Side-chain recognition between a nanobody and a DUF4352 protein

The target is a DUF4352 domain-containing protein from Streptomyces kronopolitis: MEPSETPAKTPLVAVGKSGTYTAEDSATHVKTKMQITLKDVRTVSPSEINTTSKPKGQFVVLTLTVKNIGNKDGGFHPYGLMKWEDTQTAEQDASTLEKTDVGQDIDATYRPGQNVTGDVVLDVPRMGGKVNFYDGLAAASLSFELPAD

The starting binder is a nanobody of 124 residues: QVKLEESGGGLVQAGGSLRLSCAASERLSDGSLVAWFRQAPGAEREFVAVIAWNGDDTYYADSVKGRFTISRDNAKVTVYLQMNNLKREDTAVYFCAVAEGYRGFRKAEGYVYWGQGTQVTVSS

Here is the predicted structure of the unmutated complex.
């Protein structure tokens, strides 16, 4: 068994701030360092994002800048990997397949130095709490703070 | 190896409806996405709709929102595309595709299993 360093506490990224994590491709085990900046958090109605779907709670849009700051290709594929919680609600899936018409498609593979700003649409019971991003691993790689109303 | 078989295509008048089916040869994994793509003569294959295999999440191309509905029946290992108010521009070969997990799900490159396609022709 490889000696384990105690994992660093998952960074909590507030609006206007950035966090870094090591992305690992699950098939090749190639690792690269990624940086995500949380540019904005807002609620939207289904009509504002041109969807016929209804959220279980409410749609929340995160505007993220995802940057590959390492020297190998790295992926950012958030569907199924974003989970919401607060002090009163156990962690639950927040991912959606929705997109906005703003920015570029953030669900991509990034070559070293590439960065993309775009939106992730989540479905959460309410504002506040945090969204944990797992990048296909057991422990969250980053968390994003949702402003309280 | 997942094999996909589309059915339900055919000739229909504009304004009409069709329901396409995509049957999978074996159980799909929990993280699978199932999508419909279409390809008109001389055009690139384009995304139509996607559904999460073990959830209610869906997404539709703008050109079909409000007219098409994707759904699933896990017991039959089948995904459906209900196409209402069909238009001439909907004429295409429709392909069912499956993605394993969380890869670029709105793009054809994210899908690893493909059906042979079923023709939909919308006449005047």
């Amino acid at each position: 068994m490889e000696p384990s360093e105690t994992p660093a506490k998952t960074p909590l990224v507030a609006v206007g701030k950035s966090g870094t994590y090591t992305a690992e491709d699950s098939a090749t085990h190639v690792k690269t360092k990624m940086q995500i900046t949380l540019k904005d958090v807002r609620t939207v109605s289904p009509s504002e994002i041109n969807t016929t779907s209804k959220p279980k709670g409410q749609f929340v849009v995160l505007t993220l800048t995802v940057k590959n700051i390492g020297n190998k290709d790295g992926g950012f594929h958030p569907y199924g990997l974003m989970k919401w919680e607060d002090t009163q609600t156990a962690e639950q899936d927040a991912s959606t397949l929705e997109k906005t018409d703003v920015g570029q498609d953030i669900d991509a593979t990034y070559r070293p130095g590439q960065n993309v700003t775009g939106d992730v649409v989540l479905d959460v019971p309410r504002m506040g709490g945090k969204v944990n991003f797992y990048d296909g691993l057991a422990a969250a790689s980053l968390s994003f703070e949702l402003p309280a109303d | 190896q997942v094999k996909l078989e589309e059915s339900g295509g055919g000739l229909v008048q504009a304004g009409g409806s069709l329901r396409l089916s995509c049957a999978a040869s074996e159980r799909l994994s929990d993280g699978s996405l199932v999508a419909w793509f279409r390809q008109a003569p001389g055009a690139e294959r384009e995304f139509v709709a996607v559904i999460a295999w073990n959830g209610d999440d869906t997404y539709y191309a703008d050109s079909v929102k409000g007219r098409f509905t994707i759904s699933r029946d896990n017991a039959k290992v089948t995904v459906y595309l209900q196409m209402n108010n069909l238009k001439r521009e909907d004429t295409a070969v429709y392909f069912c595709a499956v993605a394993e997990g969380y890869r670029g799900f709105r793009k054809a490159e994210g899908y690893v299993y493909w059906g042979q396609g079923t023709q939909v022709t919308v006449s005047s």

The site consists mostly of loops, where the target presents Tyr79 and Leu97 among polar and charged neighbors such as His77, Lys99 and Asp105. The binder's CDR2 and CDR3 cover this patch, with help from Leu33 in CDR1, while its framework Lys65 reaches target Asn50. Numbering is sequential along each chain. Structures and changes in binding alike come from computation, not laboratory measurement.

The first round combines L33Y in CDR1, V50Y in CDR2 and R103G in CDR3. All told, the variant is predicted to bind far more weakly than the start, and it has no reliable pose. Originally, binder Leu33 rests on target Tyr79, Val50 grazes target Leu97, and Arg103 skims target His77 and Asp107. Two added rings may crowd the patch, but this round cannot separate the three changes.

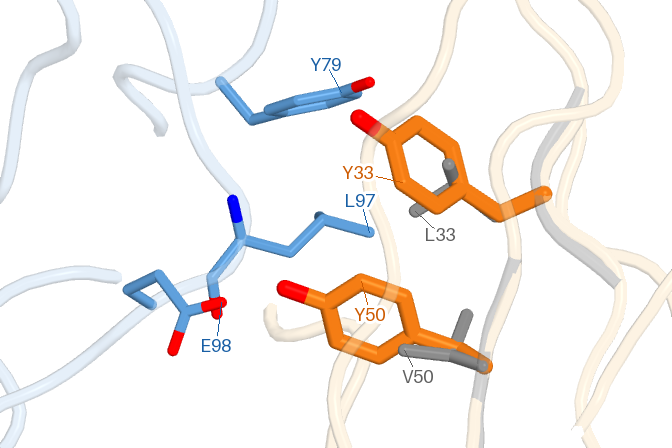
L33Y and V50Y laid onto the earlier pose by target Tyr79, Leu97 and Glu98, with old side chains gray, new ones orange and target residues blue. Throughout, dashed lines are the polar contacts of just the one model drawn; the text counts only contacts that most of the models share.

Once L33Y is made alone, the binder is expected to grip far more loosely than the starting design. The leucine's contact with target Tyr79 gives way to an unsettled complex. This mutation is thus enough for a large loss, perhaps because a phenol ring cannot fit where leucine does.

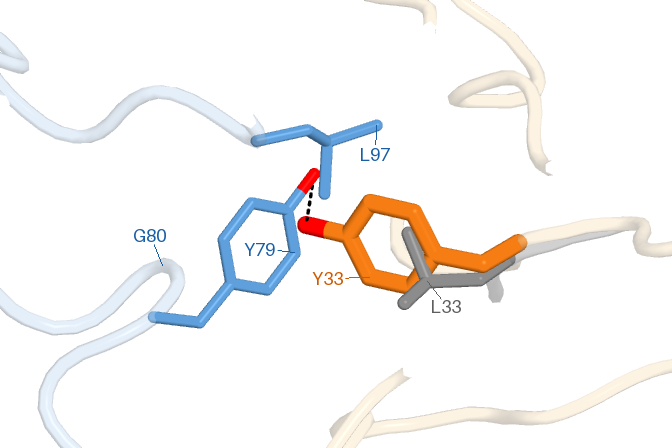
L33Y beside target Tyr79, Gly80 and Leu97.

S29P, in CDR1, leaves predicted binding about the same. Neither serine nor proline touches the target consistently, and binder Tyr102 slips off target His77 at no evident cost. The starting design stays in place.

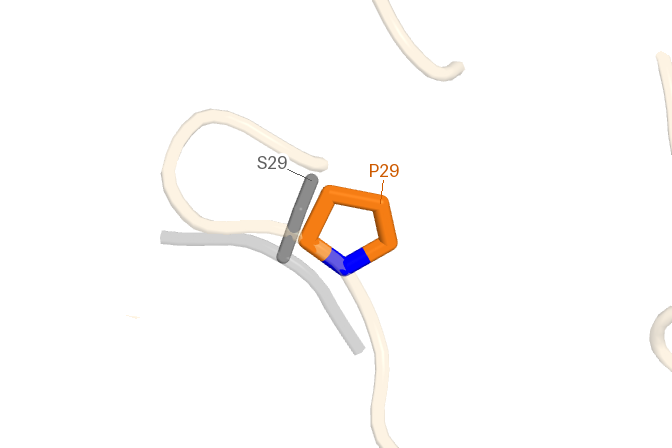
S29P, with no target residue near enough to draw.

F105I, in CDR3, renders the modelled binder more potent than the start. Phenylalanine lies against target Leu97, whereas isoleucine reaches both Leu97 and Tyr79, and the adjacent binder Gly104 gains a backbone hydrogen bond to target His77. The compact, branched side chain seems to seat the loop better while remaining hydrophobic. F105I is carried forward.

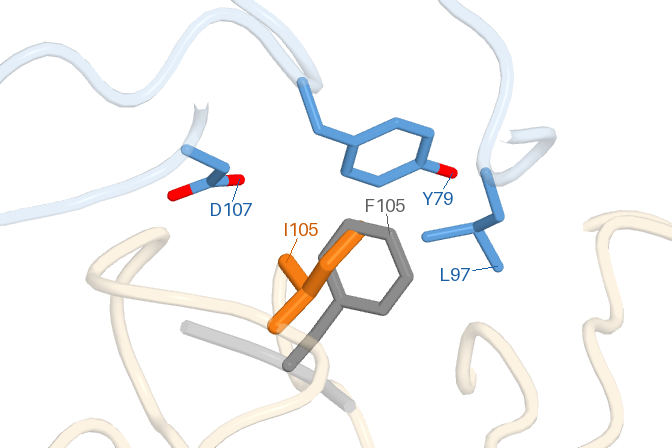
F105I with target Tyr79, Leu97 and Asp107.

The next round joins Y59R in CDR2 to Y102T and I105T in CDR3. The computed verdict is a large loss, with a different pose. Binder Tyr59 lies along target Leu97, Glu98 and Lys99; arginine instead meets Tyr79 and Leu97 and forms salt bridges to Asp105 and Asp107, near the like charge of Lys99. Binder residue 102 leaves target Tyr79 and Gly80 for target Phe59 and Asp123, and Thr105 makes only glancing contact. The new salt bridges apparently cannot make up for the disrupted hydrophobic fit.

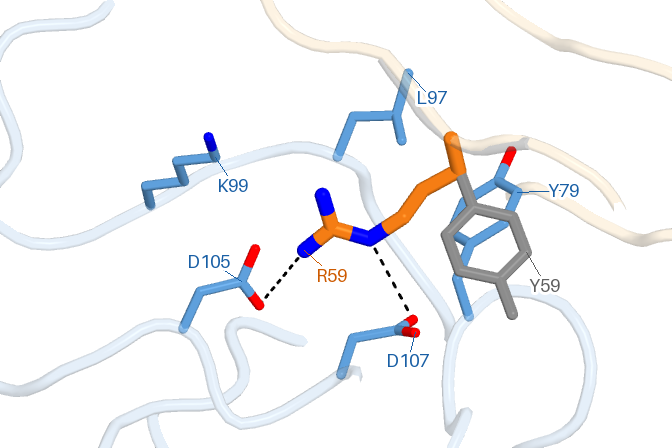
Y59R, with the old binder laid onto the new pose, among target Tyr79, Leu97, Lys99, Asp105 and Asp107.

All told, a variant with D57M in CDR2 and Y102I and G104R in CDR3 is predicted to bind far more weakly than the best design so far. Beforehand, binder Asp57 hydrogen-bonds to target Tyr79, Tyr102 covers target Tyr79 and Gly80, and the Gly104 backbone bonds to target His77 and Asp107. Methionine cannot reproduce the carboxylate's bond, but without a dependable pose the cause remains open.

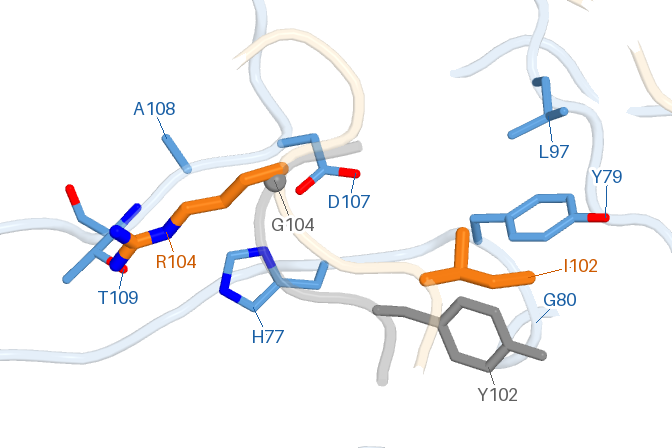
Y102I and G104R laid onto the earlier pose, near target His77, Tyr79, Leu97 and Asp107.

Once Y102V is made, the binder is expected to grip about as tightly as the best design so far. Valine only brushes target His77 and Tyr79, while binder Leu33 gains contact with target Leu97. The ring's broader coverage appears dispensable, though tyrosine is retained.

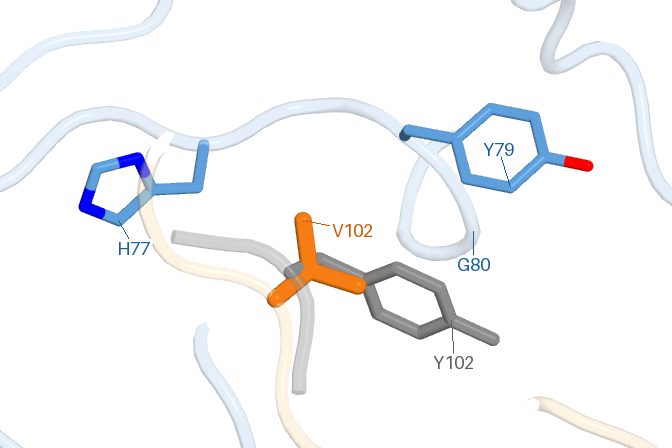
Y102V beside target His77, Tyr79 and Gly80.

G104N makes predicted binding stronger. The residue keeps its backbone hydrogen bond to target Asp107 and loses the one to His77. Binder Ile105 and Lys107 add hydrogen bonds to target Asp107, and Lys65 settles against target Asn50, although Leu33 leaves target Tyr79. Replacing flexible glycine may steady CDR3 in a shape suited to these bonds. Asn104 joins Ile105 in the best design so far.

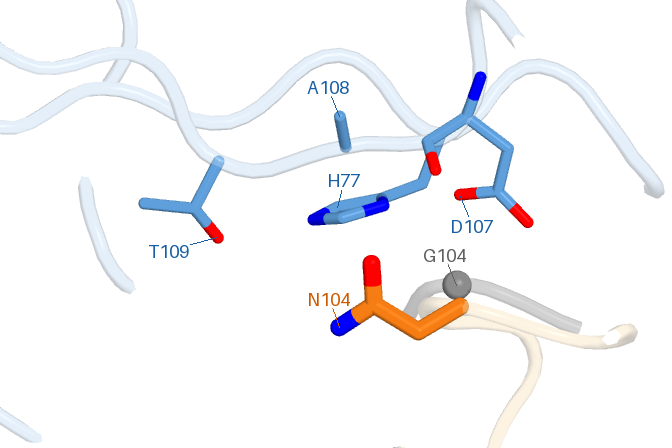
G104N with target His77, Asp107, Ala108 and Thr109.

Y59F leaves the modelled binder about equally potent. Both rings lie along target Leu97, Glu98 and Lys99, suggesting that the hydroxyl contributes little. The mutation is not kept.

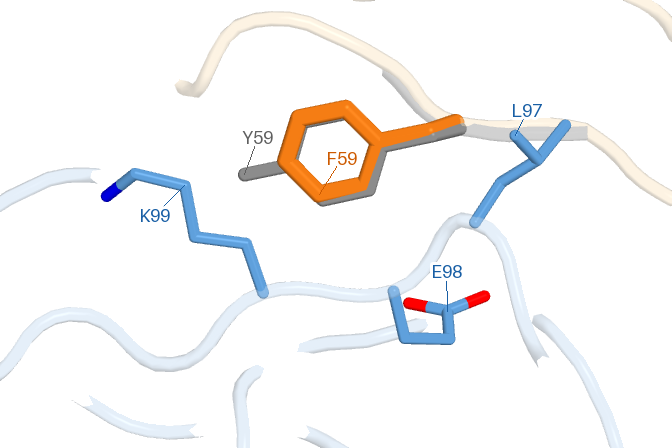
Y59F against target Leu97, Glu98 and Lys99.

G55S and Y59G in CDR2 come together with N104L. The computed verdict is a gain, and all three are carried forward. Leucine preserves the backbone bond to target Asp107 and adds nonpolar contact with His77 and Ala108. Binder Ser55 grazes target Tyr79, where glycine had no steady contact, and Gly59 gives up nearly all the ring's contacts. Elsewhere, binder Val50 meets target Leu97, Asp62 meets target Asp101, and Lys65 shifts a hydrogen bond from the backbone of target Asn50 to that of Ile49. Binder Arg106 loses its salt bridge to target Asp105. Added surface at 104 and reduced bulk at 59 may both help, but neither is isolated here.

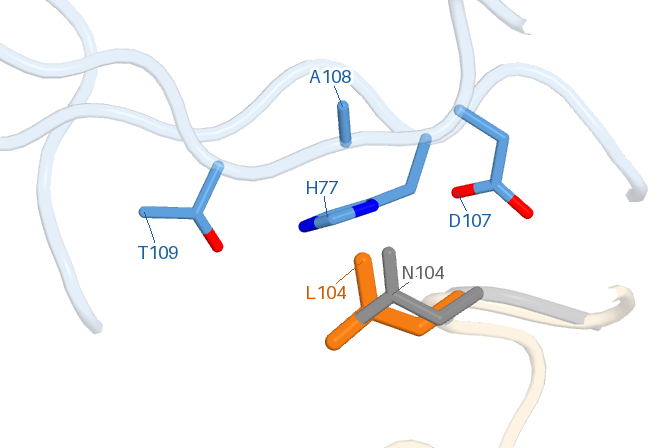
N104L with target His77, Asp107, Ala108 and Thr109.

All told, the L104R variant is predicted to bind more weakly. Arginine keeps the contacts with target His77, Ala108 and Asp107, even adding a hydrogen bond to the Asp107 backbone, so local contacts do not explain the loss. The cost may lie farther away, where binder Asp57 loses its hold on target Tyr79 and approaches the like charge of Asp93.

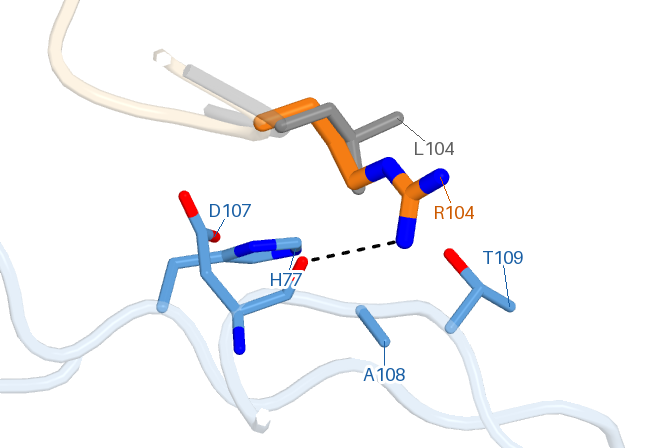
L104R with target His77, Asp107, Ala108 and Thr109.

Once R103H is made, the expected grip is about as tight as that of the best design so far. Arginine both leans on and hydrogen-bonds to target His77; histidine only leans on it, while binder Tyr102 gains contact with target Gly80. That hydrogen bond seems to matter little, but arginine stays.

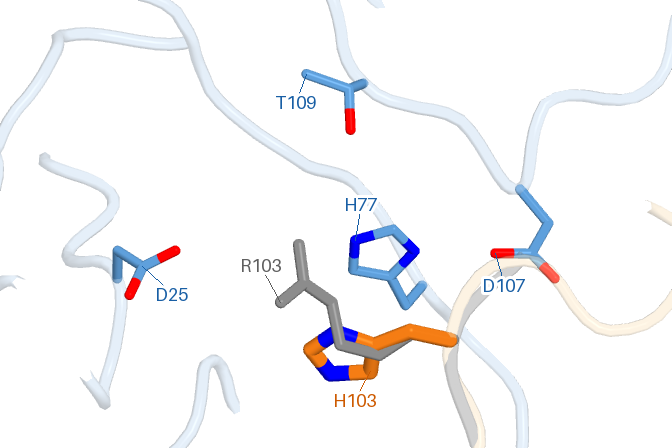
R103H among target Asp25, His77, Asp107 and Thr109.

A52G in CDR2, with Y102W and K107H in CDR3, makes predicted binding weaker. Glycine loses alanine's light touch on target Tyr79, while tryptophan extends beyond Tyr79 to Gly80 and Leu97. Histidine offers only a hydrogen bond to target Asp105, replacing lysine's salt bridge there and its bond to the Asp107 backbone. Binder Asp57 again parts from target Tyr79 and nears Asp93. These polar losses may outweigh the larger ring's contacts, though no single mutation can be blamed.

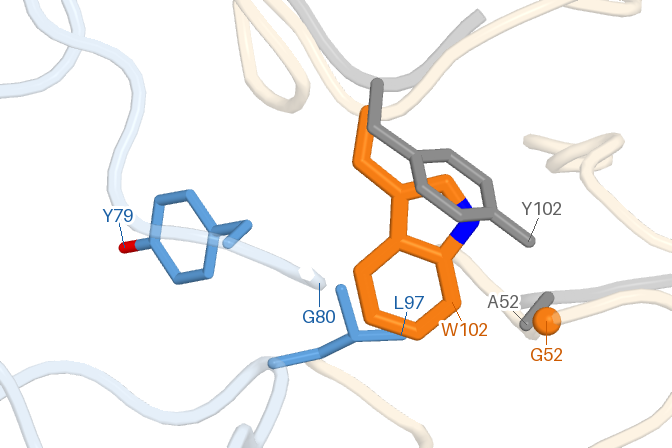
Y102W and A52G near target Tyr79, Gly80 and Leu97.

L33V, D57F and R106E, one in each CDR, render the modelled binder far less potent, with no trustworthy pose. Binder Leu33 is only lightly engaged beforehand, but Asp57 bonds to target Tyr79, and Arg106 bonds to the backbone of target Leu97 while lying along Lys99. Neither phenylalanine nor glutamate can make the corresponding bond, which plausibly contributes to the combined loss.

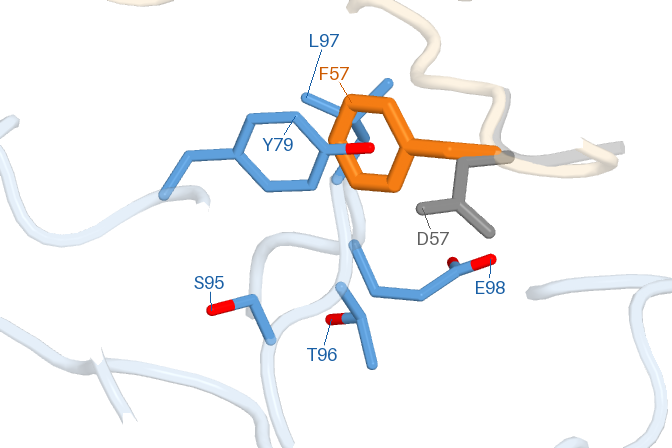
D57F laid onto the earlier pose, near target Tyr79, Ser95, Thr96, Leu97 and Glu98.

For G59L, the computed verdict is a loss. Leucine restores contact with target Leu97, Glu98 and Lys99, yet binder Val50 leaves target Leu97 and Lys65 loses its bond to the backbone of target Lys99. Binder Asp62, Lys65 and Arg106 all end up near like charges on the target. Bulk here, as with the earlier rings, may keep the surrounding surface from seating well.

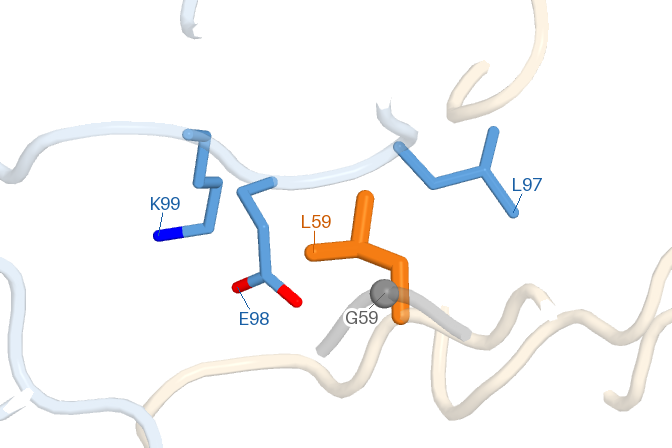
G59L against target Leu97, Glu98 and Lys99.

All told, Y102V, now tried in the design carrying Gly59 and Leu104, is predicted to bind about the same. Valine rests on target Tyr79 as tyrosine does, and binder Asp62 leaves target Asp101 without evident penalty. The ring again looks optional, and the mutation is not kept.

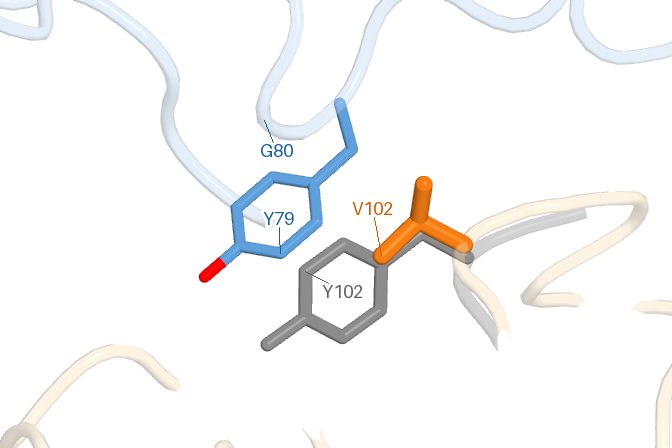
Y102V beside target Tyr79 and Gly80.

The best design overall comes from the tenth round and differs from the start by G55S, Y59G, G104L and F105I. Its interface is confidently modelled, and its predicted binding is far stronger than at the start.

Its sequence is: QVKLEESGGGLVQAGGSLRLSCAASERLSDGSLVAWFRQAPGAEREFVAVIAWNSDDTGYADSVKGRFTISRDNAKVTVYLQMNNLKREDTAVYFCAVAEGYRLIRKAEGYVYWGQGTQVTVSS

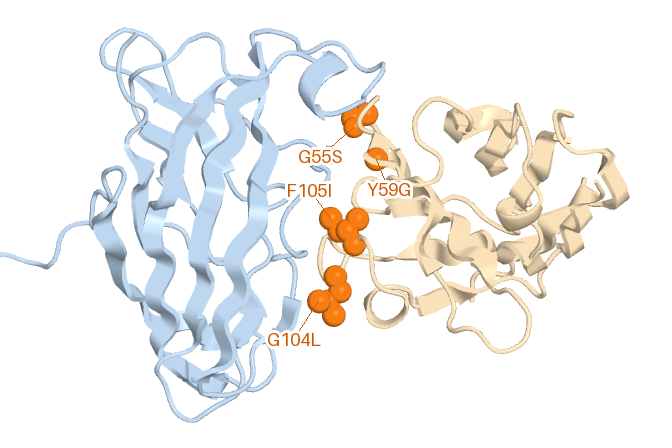
The whole final complex, with the target pale blue, the binder pale orange and the side chains that differ from the start as orange spheres.

The predictions favor a binder that covers target Tyr79 and Leu97 with compact hydrophobic groups and hydrogen-bonds its CDR3 to target Asp107. On the binder, that means isoleucine over phenylalanine at 105, leucine over arginine at 104, and glycine over leucine at 59, with Val50 reaching target Leu97. The favored design also keeps Asp57 bonded to target Tyr79, Lys107 paired with target Asp105, and Arg106 and Lys65 bonded to the target backbone, although none of these is mutated alone. Binder positions 29, 102 and 103 tolerate proline, valine and histidine, respectively. The changes to avoid are tyrosine at 33 and, less certainly, a polar residue at 105 or anything that draws Asp57 away from target Tyr79. Extra contacts at one position bring no predicted benefit here when they unseat the rest of the interface.